Client: My target is a YbhB/YbcL family Raf kinase inhibitor-like protein from the Terrabacteria group: MFTLISSAYKNNERMPEKYANMGVVGAENKNPPLKWEGAPVDTQSFAVVMVDHHPVANEFVHWLVINIPKDADSLPEGASPHQMPGGAKELNTTYQKPGYGGPRPPVGSGDHPYETIIYALNIDDLSLDSNAGIAEFQDAIKGKILGQAGLTGLFSQ

My starting minibinder has 70 residues: QYVSDKELDEIIEFVKNNVKTEEEAEKVSEIVRERMKFMSIEMLIYLSEEIKKLIKEGGDIFKEFLFLFQ

A model of the two together, with the target as the first chain:
């Protein structure tokens, strides 16, 4: 069974402030530590996406990573942008730049569900350019997904 | 307690008057009507204050407006 976990928070529980974006008290804008297990045997690469599913955020993309090597099983806390696994490439987010950007939901909007999804892909290189974003990513992975797993962290201000 | 259409219209006009192009102004209207209708009054007050700060600081108002919903 393909699973995604973090040592920093449990699924459907609050993300620590450390992983929030600048402007939030206690924030350091670091990606949380991620670990996955049980990838499909034919996996050739992984991709990671973090999206805010709250209606006011309308699928705000916080992180988009492709071409994670098949032998990788984790991303360390704070890996983005300078300590990503060799071969991995960060694409444009809703911030209009690559790299992890943490939660900073509108005050008073309640808990936002920030879902991190890992995709196990049957191809080792998606060949997307440095300006590609979520739409190009979604198109590129059609028919290539062997499995996926999710982890949701909650955050509010 | 959801934001009324009148309150949405006021926010739309305020931001539209401060973006650079008609294309950006049209996109602001779309974003506000689609997203901000799910807002509480508390959230509206917060966002109104943040929008005022963005306008006072200058820069790319449309880009910074998009980031209010992260």

Where does it sit?

Consultant: Binder R35, F38, M43, Y46, L47 and F69 cover a patch around target P55, V56, P106 and V107. Binder F67 rests on target Y95, while the terminal Q70 hydrogen-bonds to target N21, H62, Y95 and Y114. All structures here are modelled, and the binding effects are predicted from them rather than measured.

Client: Give me a call on binder replacements K37A+K63L: keep, cut, or indifferent?

Consultant: Keep; predicted binding improves, making this the running best. In helix 4, K63 only grazes target Y95 and Q96, whereas leucine settles against Q96. Position 37 has no lasting contact either way. The new packing may help, but this mutant cannot separate the replacements.

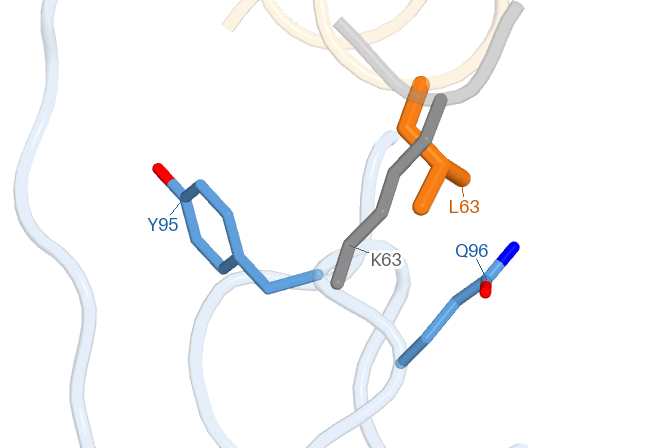
K63L beside target Y95 and Q96, with the old side chain gray, the new orange and target residues blue. The close-ups each come from a single predicted structure, whose polar contacts are dashed; the description keeps to bonds found in a majority of the models.

Client: Categorise M43I+F67M: affinity-enhancing, affinity-reducing, or affinity-neutral.

Consultant: Strongly affinity-reducing, by prediction. M43 ordinarily lies against target V56, P106 and S109, and F67 against target Y95. The mutant has no reliable placement, so branching at 43 and losing the ring at 67 are both suspects.

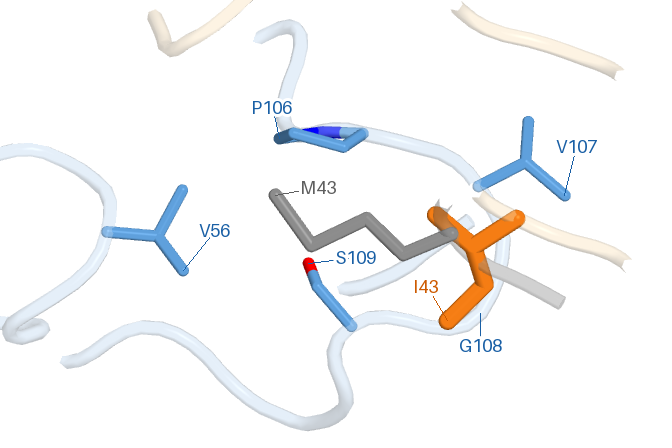
M43I among target V56, P106, V107, G108 and S109.

Client: Does L63K compromise recognition of the target?

Consultant: Yes, predicted recognition is compromised. Restoring lysine reduces the packing against target Q96 to a glancing touch. This isolates position 63, where leucine probably offers a better packing surface than a flexible, charged chain.

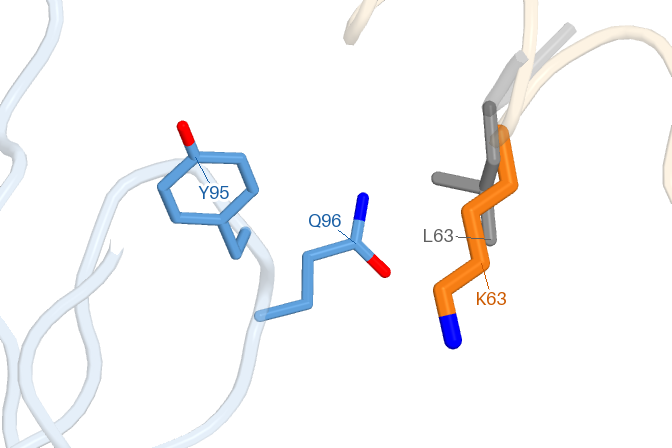
L63K near target Y95 and Q96.

Client: Keep, cut, or indifferent on F38W+L63A?

Consultant: Cut; computed binding worsens. Tryptophan extends the contact with target P55 to V56, and binder E42 reaches target V107, but alanine loses target Q96. That loss may outweigh the gains, although tryptophan could carry its own cost.

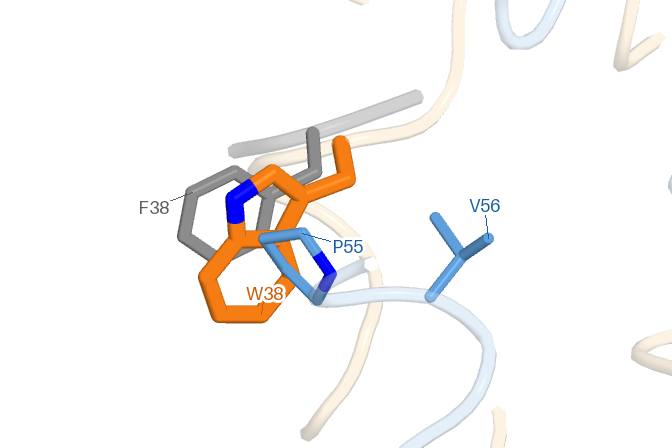
F38W beside target P55 and V56.

Client: How would you categorise S48R+E64P?

Consultant: Affinity-enhancing in the model, so both join the running best. Neither position contacts the target steadily, before or after. Elsewhere, binder F67 gains target F60, while binder Q70 loses a backbone hydrogen bond to target R104. Proline might restrain the backbone usefully, but the contacts leave the cause open.

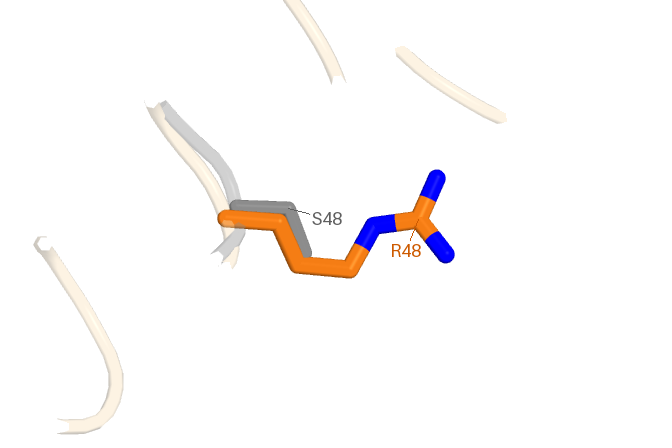
S48R, with no target residue close enough to draw.

Client: Does F67K compromise recognition?

Consultant: Yes, severely, according to the prediction. Phenylalanine nestles against target F60 and Y95, and with lysine no convincing complex emerges. This aromatic patch probably offers little compensation for burying a charge.

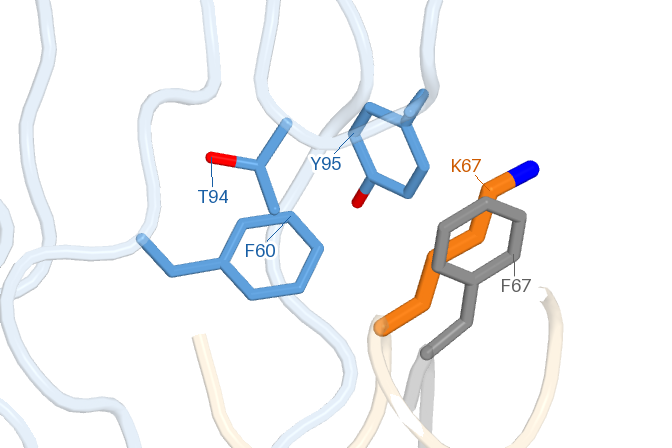
F67K overlaid on the earlier pose, with target F60, T94 and Y95.

Client: What's your call on F67Q?

Consultant: Cut; predicted binding worsens. Glutamine still meets target F60 and Y95, and adds a hydrogen bond to the Y95 backbone. That bond apparently fails to repay the loss of the ring, perhaps because the amide must shed water to form it.

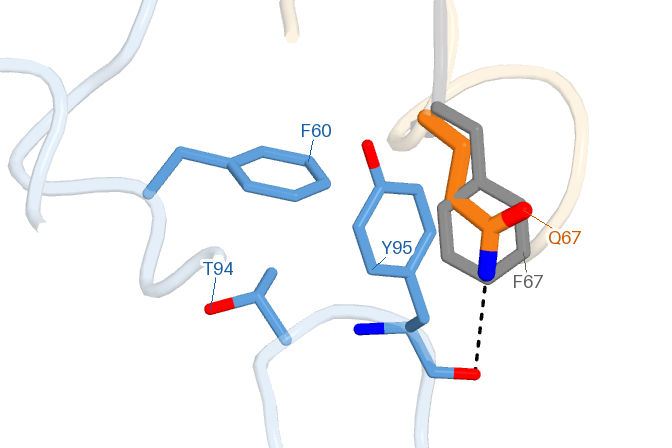
F67Q beside target F60, T94 and Y95.

Client: Which category fits Y46I+F67R?

Consultant: Affinity-reducing, with a large predicted loss. Y46 normally leans on target P106 and V107, and F67 on target F60 and Y95. With both rings gone, the binder cannot be placed dependably. Arginine echoes lysine at 67, but Y46I may share the blame.

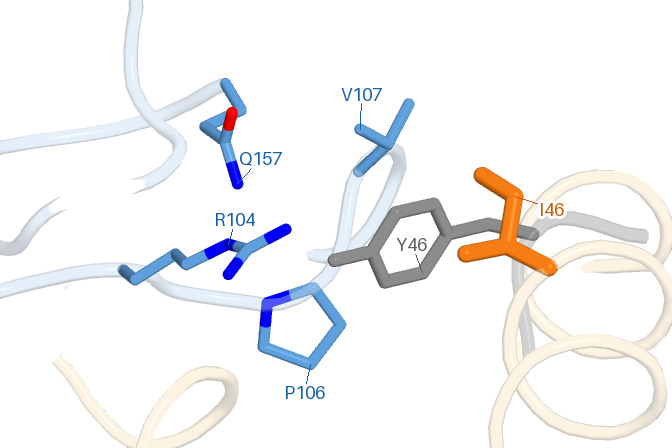
Y46I overlaid on the earlier pose, with target R104, P106, V107 and Q157.

Client: Does G58L compromise recognition?

Consultant: No, predicted recognition improves greatly, and this becomes the running best. Neither glycine nor leucine holds a target contact, but the binder shifts. Its M36 gains target P106, and its R33 meets target R104 despite their like charges. Binder R35 and F38 release target V56 and P55, respectively. Leucine favors helices more than glycine does, so it may act indirectly by steadying helix 3.

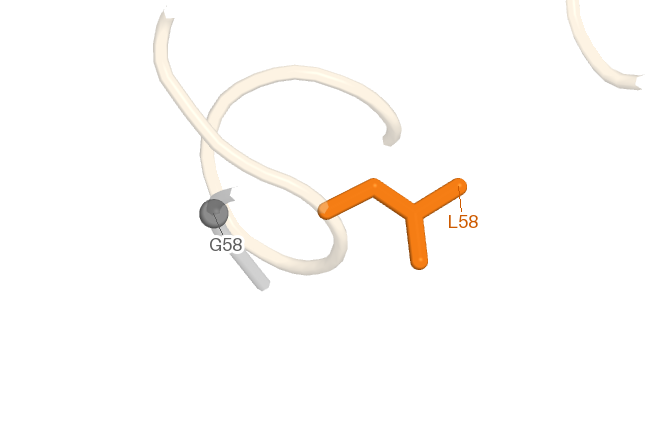
G58L with the old binder overlaid on the new pose and no target residue near enough to draw.

Client: Keep, cut, or indifferent on F62Y?

Consultant: Cut; computed binding worsens sharply. F62 has no persistent target contact, yet the mutant lacks a credible pose. The contacts don't explain this; the added hydroxyl might disturb the binder's own packing.

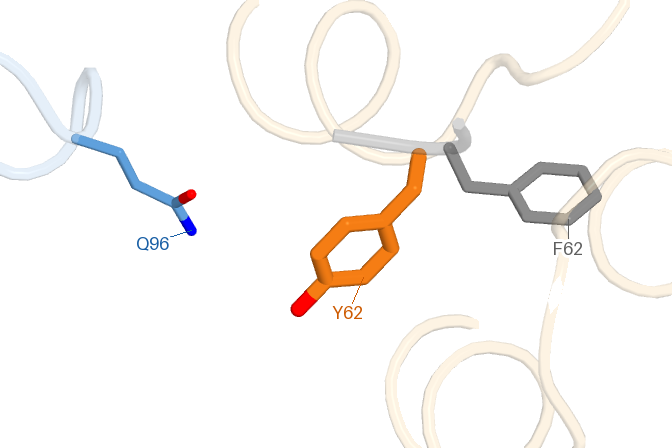
F62Y near target Q96.

Client: Categorise R33E+F69I for me.

Consultant: Affinity-reducing, as modelled. Glutamate turns the like-charge pairing with target R104 into a salt bridge, and isoleucine keeps target V56 while adding P106. These apparent gains don't explain the decline. Exposed salt bridges often yield little, and isoleucine may fit less well than phenylalanine, but neither replacement is isolated.

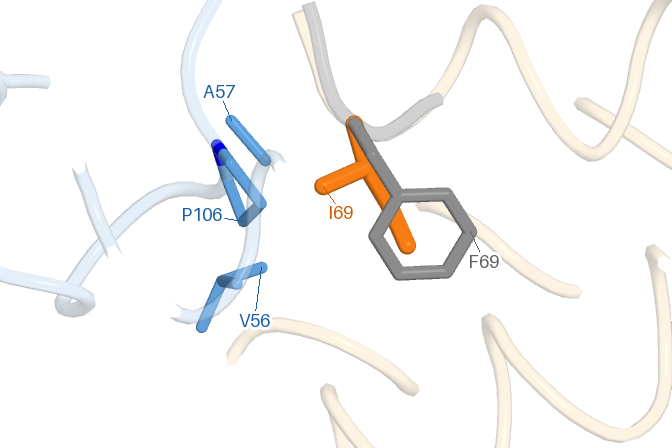
F69I beside target V56, A57 and P106.

Client: Does A37P+P64S compromise recognition?

Consultant: Yes, predicted recognition suffers badly. In the running best, A37 now touches target V107, while P64 has no stable target contact. The mutant yields no trustworthy arrangement. Adding one proline and removing another could alter the backbone in helix 2, helix 4 or both.

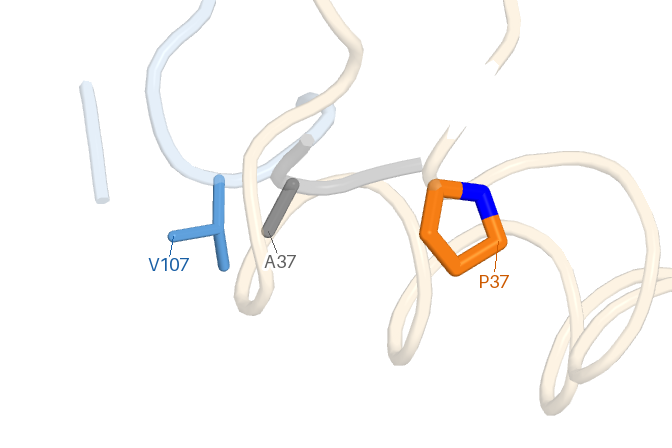
A37P overlaid on the earlier pose, with target V107.

Client: Your call on L68H?

Consultant: Cut; expected binding is far weaker. L68 merely brushes target R104 and P106, which hardly explains why histidine leaves the placement uncertain. A polar ring may disrupt packing that supports helix 4.

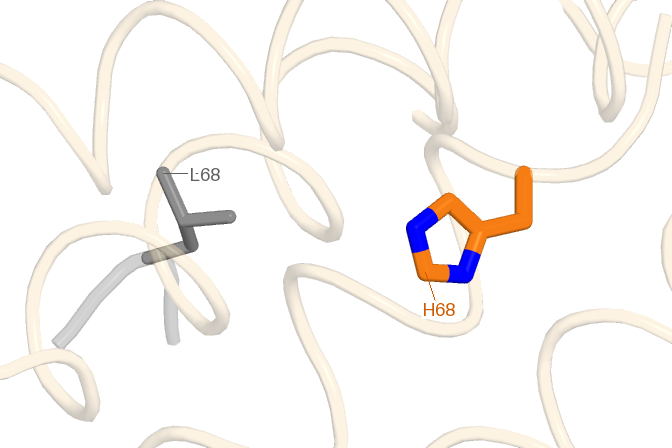
L68H overlaid on the earlier pose, with no target residue close enough to draw.

Client: Which category for A37P+F67N?

Consultant: Affinity-neutral by prediction, so the running best stands. Proline preserves alanine's contact with target V107, and asparagine preserves phenylalanine's with target Y95. Proline's tolerance here points suspicion toward P64S in the earlier pair. Position 67 may also depend less on a ring in the shifted pose, though the two replacements could offset each other.

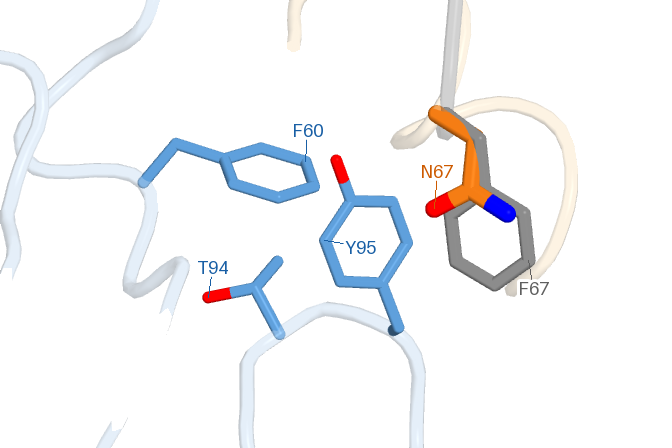
F67N beside target F60, T94 and Y95.

Client: Does F69I+Q70M compromise recognition?

Consultant: Yes, modelled recognition falls steeply. F69 covers target V56, while Q70 lies against target F60, Y95 and R104 and hydrogen-bonds to target N21 and Y95. Its backbone also bonds to target H62, R104 and Y114. The mutant has no dependable pose. Methionine lacks glutamine's amide, which plausibly unravels this network, although F69I may contribute.

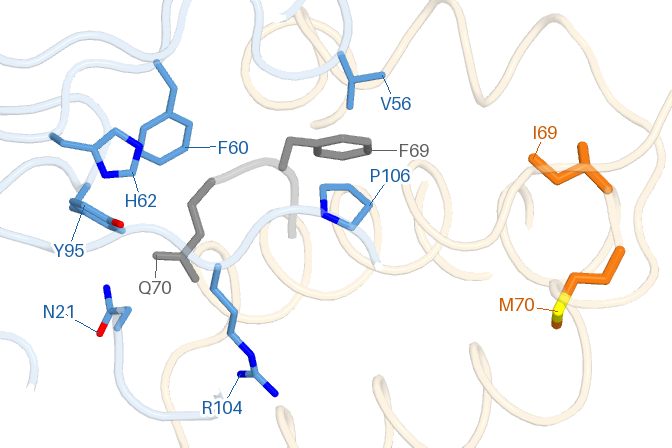
F69I+Q70M overlaid on the earlier pose, with target N21, V56, F60, H62, Y95, R104 and P106.

Client: Keep, cut, or indifferent on R48K?

Consultant: Cut; predicted binding is much worse. R48, initially out of contact, now hydrogen-bonds to the backbone of target P55 and V56 and rests against target N58. Lysine keeps the charge but loses these contacts, suggesting that arginine's reach and multiple hydrogen-bond donors matter.

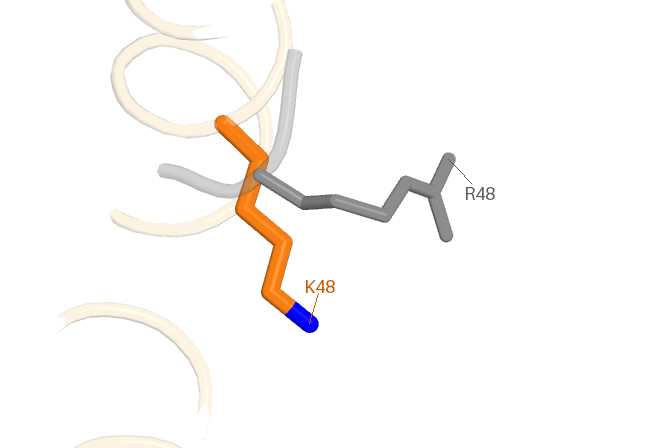
R48K with the old binder overlaid on the new pose and no target residue near enough to draw.

Client: Which design is best overall?

Consultant: The one carrying K37A+S48R+G58L+K63L+E64P: QYVSDKELDEIIEFVKNNVKTEEEAEKVSEIVRERMAFMSIEMLIYLREEIKKLIKELGDIFLPFLFLFQ

It is predicted to bind far better than the start, with a confidently modelled interface.

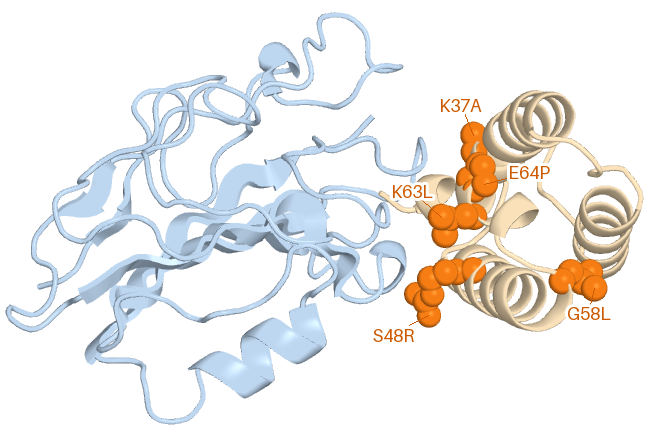
The final complex, with the target pale blue, the binder pale orange and side chains that differ from the start as orange spheres.

Client: So what does this target want from a binder?

Consultant: The predictions favor two polar anchors: glutamine at binder position 70 for target N21 and Y95, and arginine at 48 for the target backbone at P55 and V56. Nonpolar side chains supply much of the rest. Binder I41, L44, I45 and F69 gather around target V56, while binder M36 and A37 meet target P106 and V107. Leucine at 63 suits target Q96, and phenylalanine at 67 suits target Y95, although asparagine is tolerated in one pairing. Binder E30 adds a salt bridge to target R104.

With little or no target contact, binder L58, F62, L68 and probably P64 are also favored. The predictions argue against positive charge at 67, lysine at 48 or 63, and more polar rings at 62 or 68. They also caution against accepting a mutant just because it gains a hydrogen bond or salt bridge.